The target is a bacterial DUF1353 domain-containing protein: MNRLKEIKELKALAEELQLENREIIRKYKITELAGIYNGIGPDSFPEWLRGLVSALHPSLAVVAFIHDIEWHESDGSKEKFTESNNRFKTNGCTVAKANYSWWNPLRYIVMNHARRFGNICQLFGWAAWCSPCECTVCRKKRGEK

The starting binder is an antibody Fv, numbered sequentially along each chain: VH: QVQLLESGAVLARPGTSVKISCKASGFSLTYYSVHWVKQRPGQGLEWIGGNDPSKGEAMYDPKFQGRVTITADTSTSTVFMELSSLRSEDTAVYYCAREHFDTLDYWGQGTLVTVSS VL: DIQMTQSPSSLSASVGDRVTITCKASQDINGVLSWYQQKPEKAPKSLIYYADTLQDGVPSRFSGSGSGTDYTLTISSLQPEDFATYYCLQNLTDVDTFGGGTKVEIK

The two are predicted to dock like this:
């Protein structure tokens, strides 16, 4: 799949589903988003955590999209770290409810995937959250000032 | 309701500067860039530049680099464009427009700037 | 620095005609192109973004297509309110670029 086509679809889906913090997407040109989102998590994730991102249910891609942008903008704040990981769970539940009826067990499997992944990021992601992103955009924001 | 309201028409002399404003309502400048577009009488549209909330700096067409300054004040929801060293070729209508989904979806009414000797 | 070549610069057509306007980019812009309509003494109005997606409230007689360097705006059955000037804009790079415009006039 063309990466720009995927990004266009994820932007549209985030708005359609009214996902929390979807506003963060609006700040970036599509080519910048393609540099931030790669489907395997933030650049600062260790390899084993990127493997877990790759194993997420496909419907959670839009949730990971917002989460990756939030981690790209990391200021090292513990409060924002926790908010980002909790939002992954909330948005994952929103996606599951949009995709599956209350009687379908897949709804609850996807919700559980989202909750587990948010918890894993909370428990093991702190070093990656604090590690500066090395892309041109992040370097400027850190203020090589 | 998304709305962009520009400041009034300006008559200026060559060599001076003009600063025009674009008041945004219905959306936040924290999340949206605003771009400026020039249109000379009877001519087409020409992109000047835009602020960029992701980078914190404005981007400009090289033709205007050094003469134009675009700033945004999020507390007043207002974007400004200042054009210096005015020439007769700067006589035009100047539009502000909001960017969403890599397109200019809402436009101001336009500000006529007339540069006369 | 991407150049946009829009053609034709003007055309004459009758109500009900099918109208086709093209834009050619100097390099691949990956479908990051928008179309605008401008009537005299009015601000432009957004019609289409990402080459083929209609803006909300735009009639279905408008459509966009294209990829790579070649893009097309089509009006399937021209209406009296469609007589205007049309512009394309590439938004892929940090420096955006308009096409030269196409004036659609009543025959």
């Amino acid at each position: 799949m063309n990466r720009l086509k995927e990004i266009k679809e994820l932007k549209a889906l985030a708005e359609e589903l009214q996902l929390e913090n979807r506003e963060i997407i609006r700040k970036y040109k599509i080519t910048e988003l393609a540099g931030i989102y790669n489907g395997i998590g933030p650049d600062s994730f260790p390899e084993w955590l990127r493997g877990l991102v790759s194993a997420l249910h496909p419907s959670l891609a839009v949730v990971a999209f917002i989460h990756d942008i939030e981690w790209h903008e990391s200021d090292g704040s513990k409060e924002k770290f926790t908010e980002s990981n909790n939002r992954f769970k909330t948005n994952g539940c929103t996606v599951a409810k949009a995709n599956y009826s209350w009687w379908n067990p897949l709804r609850y499997i996807v919700m559980n995937h989202a909750r587990r992944f948010g918890n894993i990021c909370q428990l093991f992601g702190w070093a990656a959250w604090c590690s500066p992103c090395e892309c041109t955009v992040c370097r400027k924001k850190r203020g090589e000032k | 309701q998304v709305q962009l309201l520009e400041s009034g028409a300006v008559l200026a002399r060559p060599g001076t500067s003009v600063k025009i404003s674009c008041k945004a309502s219905g959306f936040s400048l924290t999340y949206y860039s605003v771009h400026w577009v020039k249109q000379r009488p009877g001519q087409g549209l020409e992109w000047i530049g835009g602020n960029d909330p992701s980078k914190g700096e404005a981007m400009y067409d090289p033709k205007f680099q050094g003469r134009v300054t675009i700033t945004a004040d999020t507390s007043t929801s207002t974007v400004f464009m200042e054009l210096s060293s005015l020439r007769s070729e700067d006589t035009a209508v100047y539009y502000c427009a909001r960017e969403h989904f890599d397109t200019l979806d809402y436009w101001g009414q336009g500000t006529l700037v007339t540069v006369s000797s | 620095d991407i150049q946009m070549t829009q053609s034709p610069s003007s055309l004459s057509a009758s109500v009900g005609d099918r109208v086709t306007i093209t834009c050619k980019a100097s390099q691949d812009i990956n479908g990051v192109l928008s179309w605008y309509q401008q009537k005299p003494e009015k601000a432009p109005k957004s019609l289409i973004y990402y080459a083929d997606t209609l803006q909300d409230g735009v009639p279905s007689r408008f459509s966009g297509s294209g990829s790579g360097t070649d893009y097309t705006l089509t009006i399937s059955s021209l209406q009296p309110e469609d007589f205007a000037t049309y512009y394309c804009l590439q938004n892929l790079t940090d420096v955006d670029t308009f096409g030269g415009g196409t004036k659609v006039e009543i025959k």

The site is mostly helical, lies near the target's N-terminus and is rich in basic residues. Target Lys29 forms salt bridges with heavy-chain Glu99 and light-chain Asp96, while target Lys11 and Ile30 meet heavy-chain Asp102 and light-chain Tyr50. CDR-H1 and CDR-H2 cover target Arg26, Lys27, Tyr28 and Glu32. All structures and outcomes here come from comparing computer-predicted interfaces, not from measurement.

What happens in the first round, which changes light-chain Tyr50 to Thr and Asp96 to Gln?

The variant ranks far lower, so the start remains the working design. Tyr50 in CDR-L2 lies against target Lys8 and Ile30 and hydrogen-bonds to Lys11, while Asp96 in CDR-L3 pairs with target Lys29. The variant cannot be placed reliably, but losing the ring, the charge or both is a plausible cause.

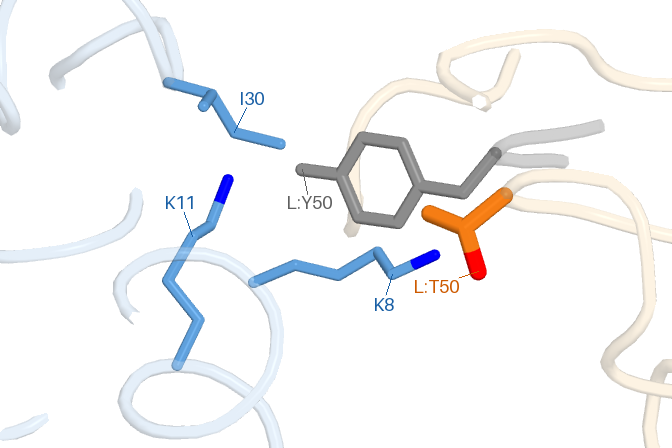
Light-chain Tyr50 to Thr, with the old side chain gray, the new one orange, and target Lys8, Lys11 and Ile30 blue. Each close-up shows one of several predicted models, with close polar atoms joined by dashes; the text goes by what most predictions agree on, which may be fewer bonds.

What about heavy-chain His100 to Phe, with light-chain Thr53 to Arg and Asn91 to Asp?

Together they are predicted to improve binding, and all three enter the working design. In CDR-H3, His100 only grazes target Glu15 and Arg26, whereas the more hydrophobic Phe rests against both. Asp91 keeps a backbone hydrogen bond to target Lys29 and adds a salt bridge. Arg53 brushes target Lys8, Glu9 and Ala12, where Thr has no lasting contact. Heavy-chain Tyr31 also gains contacts with target Ile24 and Lys27. No single change can take the credit.

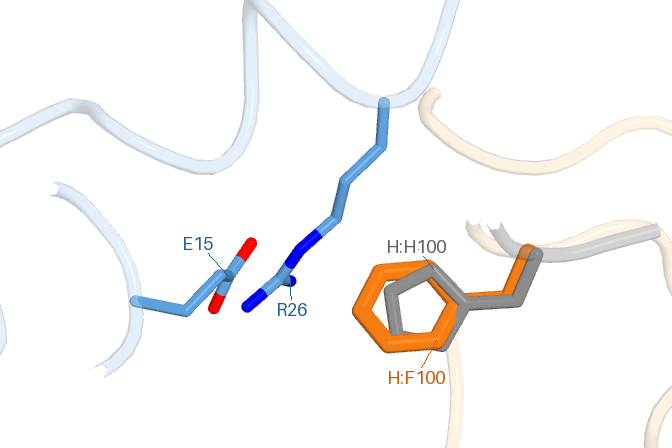
Heavy-chain His100 to Phe, beside target Glu15 and Arg26.

How does CDR-H2 respond to heavy-chain Asp52 to Leu, Pro53 to Arg and Ser54 to Asp?

This design ranks far lower and is dropped. Asp52 sits near the like-charged target Glu32, Pro53 touches target Lys27, and Ser54 touches target Lys27 and Tyr28. No trustworthy pose emerges, though Arg near a lysine and a new Asp near a glutamate could both be repelled.

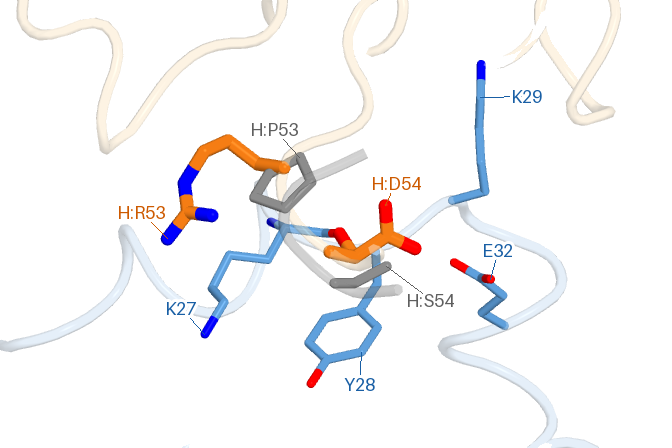
Heavy-chain Ser54 to Asp and Pro53 to Arg, with target Lys27, Tyr28, Lys29 and Glu32.

What follows from heavy-chain Pro53 to Leu, with light-chain Gly31 to Arg and Asp94 to Asn?

They are predicted to impair binding severely and are not kept. Pro53 contacts target Lys27, while Gly31 and Asp94 only skim target Lys8 and Lys29, respectively. The new contacts are uncertain. Proline and glycine often set loop shape, so replacing them may distort CDR-H2 or CDR-L1.

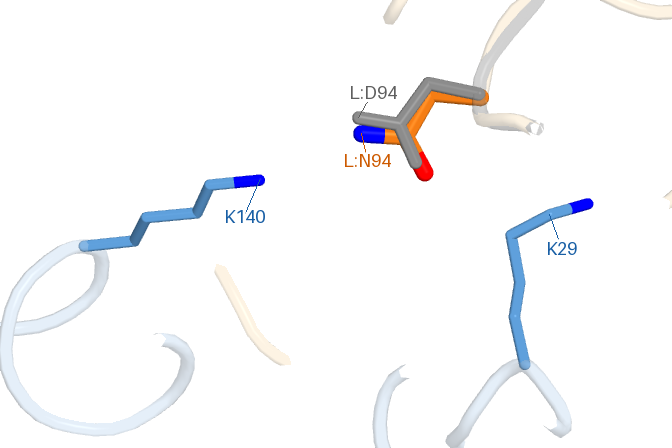
Light-chain Asp94 to Asn, overlaid on the working design's pose, with target Lys29 and Lys140.

What if heavy-chain Tyr32 to Phe accompanies light-chain Tyr50 to Thr?

The pair ranks far lower, leaving the working design as it is. Phe lacks the hydroxyl with which Tyr32 in CDR-H1 probably hydrogen-bonds to target Arg26, and Thr lacks the ring that meets target Lys8 and Ile30. The model finds no dependable pose. Thr50 has now appeared in two large setbacks, though never alone.

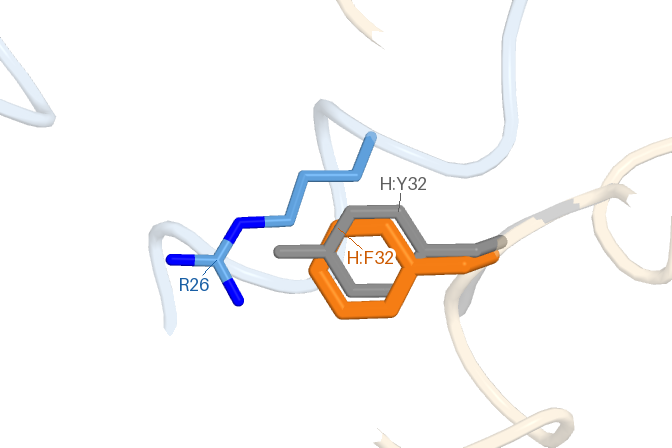
Heavy-chain Tyr32 to Phe, overlaid on the working design's pose, with target Arg26.

How do heavy-chain Asp52 to Ser and Thr103 to Ser fare?

The design ranks higher, and both changes are carried forward. Neither serine makes steady contact with the target, nor does the old Thr103. The likely benefit is relief of repulsion between Asp52 and target Glu32, although the round does not isolate it. Heavy-chain Ser54 now hydrogen-bonds to that glutamate, and light-chain Arg53 to the backbone of target Lys8.

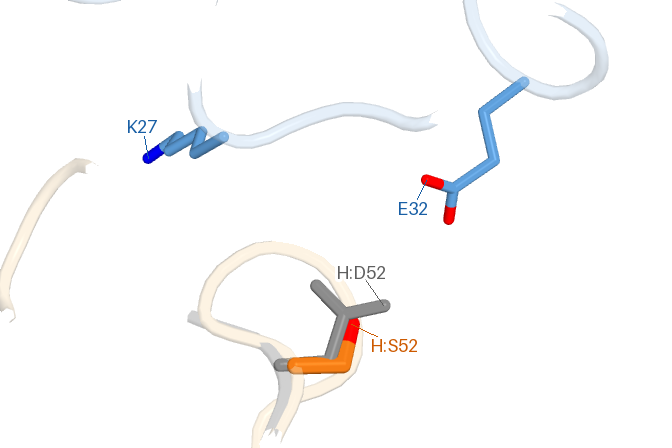
Heavy-chain Asp52 to Ser, near target Lys27 and Glu32.

What comes of heavy-chain Ser54 to Tyr with light-chain Tyr50 to Arg?

Predicted binding is greatly impaired, and both are discarded. Tyr54 reaches target Lys27, Tyr28 and His72 but gives up serine's hydrogen bond to Glu32. Arg50 only brushes target Lys8, Glu9 and Ala12, perhaps because a positive charge suits the nearby lysines poorly. The pose shifts, and heavy-chain Lys55 loses its salt bridge to target Glu32.

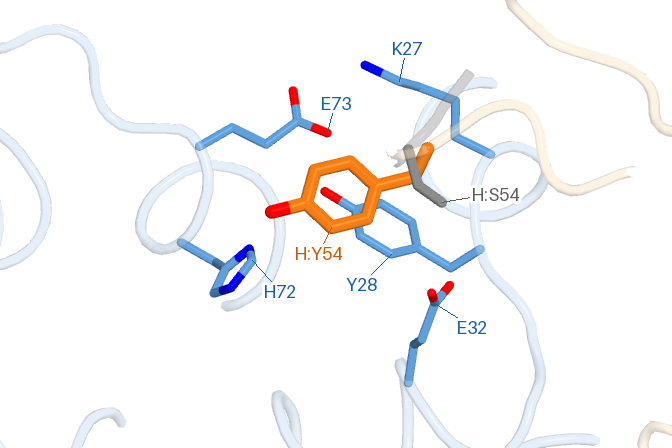
Heavy-chain Ser54 to Tyr, with target Lys27, Tyr28, Glu32, His72 and Glu73.

And heavy-chain Ser54 to Gln with light-chain Tyr50 to Trp?

This version ranks lower and is set aside. Gln54 touches target Lys27 and Tyr28 without serine's hydrogen bonds. Trp50 lies against target Lys8 and Lys11 but loses the Ile30 contact and the Lys11 hydrogen bond. Heavy-chain Asp102 also loses its salt bridge to that lysine. An aromatic ring alone may not replace tyrosine here.

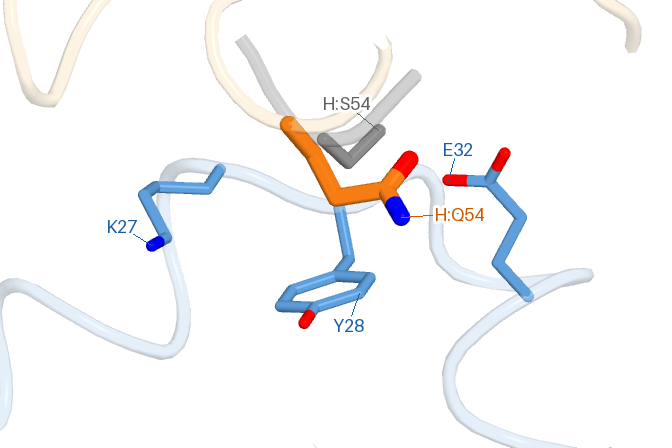
Heavy-chain Ser54 to Gln, with target Lys27, Tyr28 and Glu32.

What is the effect of heavy-chain Tyr32 to Arg and Glu99 to Lys, plus light-chain Tyr50 to Asp?

The combination ranks far lower and goes no further. With no reliable pose, the reasons are inferred. Arg32 would put a positive charge where tyrosine holds target Arg26, Lys99 would turn a salt bridge with target Lys29 into repulsion, and Asp50 offers no ring for target Lys8 and Ile30.

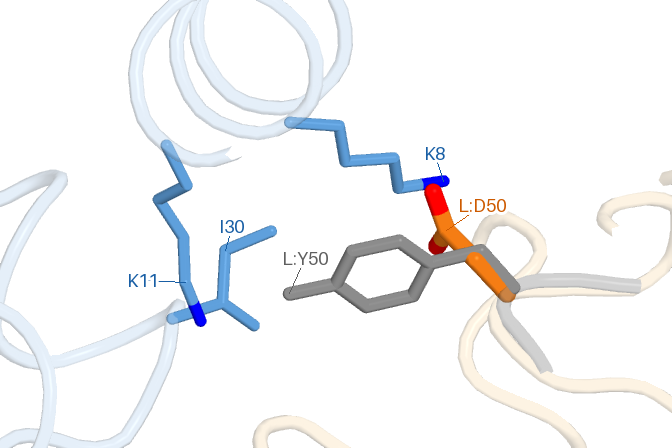
Light-chain Tyr50 to Asp, overlaid on the working design's pose, with target Lys8, Lys11 and Ile30.

What do heavy-chain Pro53 to Ala and Glu99 to Gln do?

They are predicted to impair binding, so neither stays. Ala53 still touches target Lys27, but neutral Gln99 loses the salt bridge to target Lys29. Nearby in CDR-H3, Asp102 lets go of target Lys11 and Ile30. These losses point toward Gln99 without clearing Ala53.

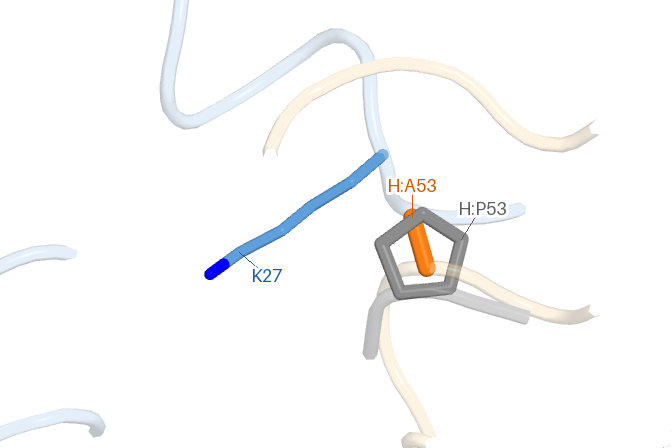
Heavy-chain Pro53 to Ala, beside target Lys27.

Where does heavy-chain Ser54 to Asn with light-chain Asp91 to Gly land?

It ranks about level with the working design, which is retained. Asn54 contacts target Lys27 and Tyr28 but drops serine's hydrogen bonds. Gly91 keeps the backbone hydrogen bond to target Lys29, which loses its salt bridges to both this position and heavy-chain Glu99. The contacts do not explain why these losses cost so little.

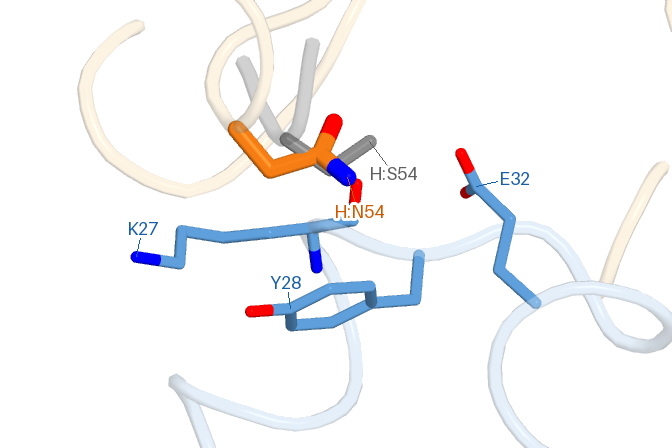
Heavy-chain Ser54 to Asn, with target Lys27, Tyr28 and Glu32.

What about heavy-chain Glu57 to Arg and light-chain Asn30 to Tyr?

Predicted binding is essentially unchanged, and neither is adopted. Position 57 has no stable target contact with either charge. In CDR-L1, Tyr30 preserves the contact with target Leu4 and the backbone hydrogen bond to Lys8, and also reaches Met1, with no evident benefit.

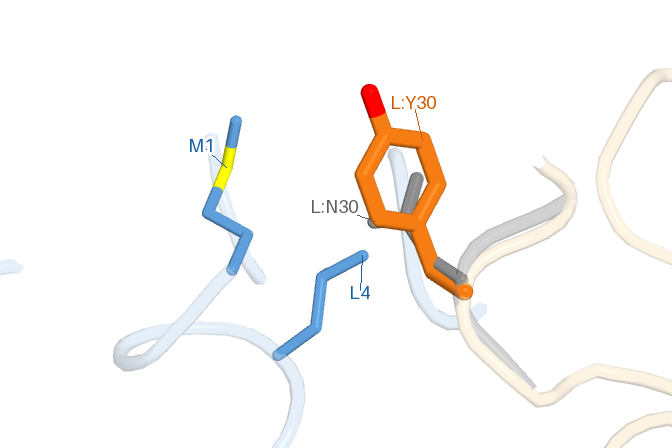
Light-chain Asn30 to Tyr, near target Met1 and Leu4.

How does heavy-chain Ser54 to Asn do alongside light-chain Asp94 to Tyr?

The pair ranks lower and is left out. Asn54 keeps the hydrogen bond to target Lys27 but not to Glu32. Where Asp94 hardly reaches target Lys29, Tyr94 rests on it and hydrogen-bonds to target Glu32. However, light-chain Asp96 loses its salt bridge, and heavy-chain Tyr31 and Asp102 lose hydrogen bonds to the target backbone. The bulky ring may gain contacts at the expense of others.

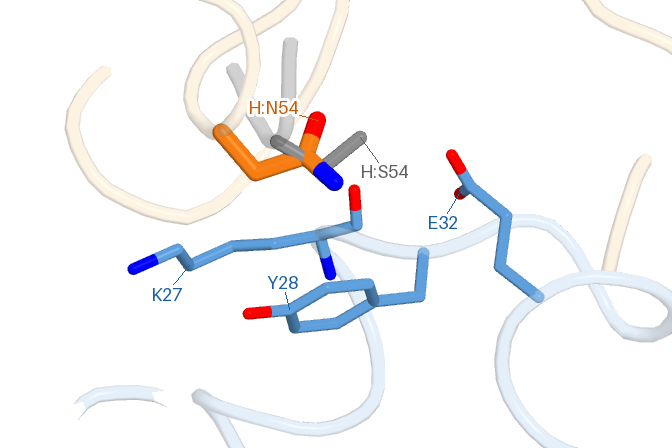
Heavy-chain Ser54 to Asn, beside target Lys27, Tyr28 and Glu32.

What results from heavy-chain Thr30 to Glu and Lys55 to Asp?

These changes are predicted to impair binding and are not carried forward. Position 30 only skims target Lys27 either way. Asp55 touches target Lys141 but replaces the salt bridge to target Glu32 with a like-charge encounter, the likelier cause. Heavy-chain Tyr31 and Ser54 also lose their hydrogen bonds to target Lys27.

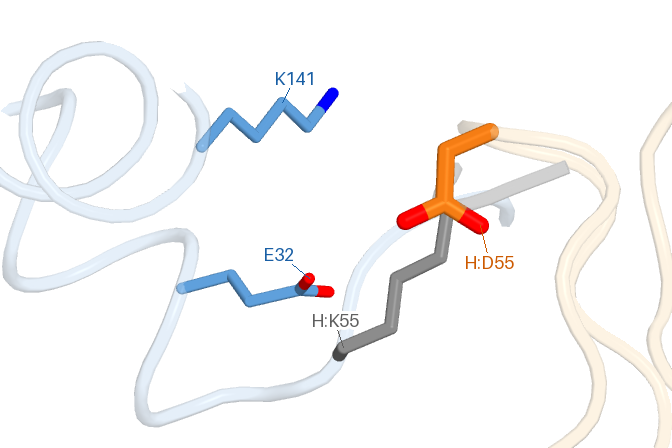
Heavy-chain Lys55 to Asp, with target Glu32 and Lys141.

Which design ranks highest overall?

It carries heavy-chain Asp52 to Ser, His100 to Phe and Thr103 to Ser, with light-chain Thr53 to Arg and Asn91 to Asp. It ranks far higher than the start, with a confidently predicted interface.

Its sequence is: VH: QVQLLESGAVLARPGTSVKISCKASGFSLTYYSVHWVKQRPGQGLEWIGGNSPSKGEAMYDPKFQGRVTITADTSTSTVFMELSSLRSEDTAVYYCAREFFDSLDYWGQGTLVTVSS VL: DIQMTQSPSSLSASVGDRVTITCKASQDINGVLSWYQQKPEKAPKSLIYYADRLQDGVPSRFSGSGSGTDYTLTISSLQPEDFATYYCLQDLTDVDTFGGGTKVEIK

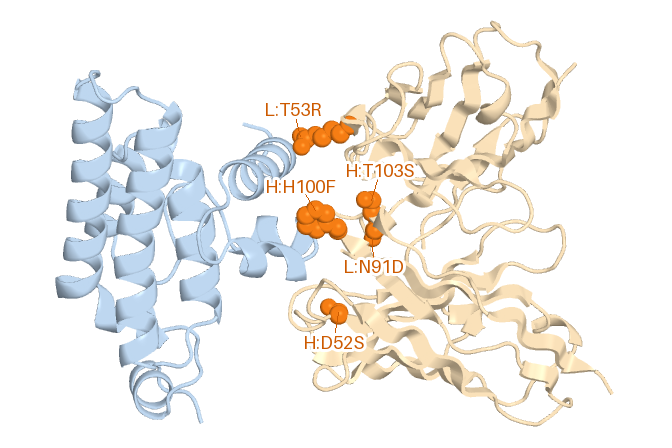
The final complex, with the target pale blue, the binder pale orange and side chains that differ from the start as orange spheres.

What does this target want from a binder?

The predictions favor acids facing its lysines: heavy-chain Asp102 at target Lys11, and heavy-chain Glu99 with light-chain Asp91 and Asp96 around target Lys29, although not every bridge there seems essential. They favor aromatic rings along the helices, at heavy-chain Tyr31, Tyr32, Phe100 and Phe101 and at light-chain Tyr50. Near target Glu32, they prefer small, neutral serines at heavy-chain 52 and 54 and a positive Lys55.

They disfavor acids beside target Glu32, positive charges facing target Arg26 or Lys29, and bulk at heavy-chain 54. Every design replacing light-chain Tyr50 or heavy-chain Pro53 also ranks lower. Since the changes always come in groups, each single-position preference remains an inference.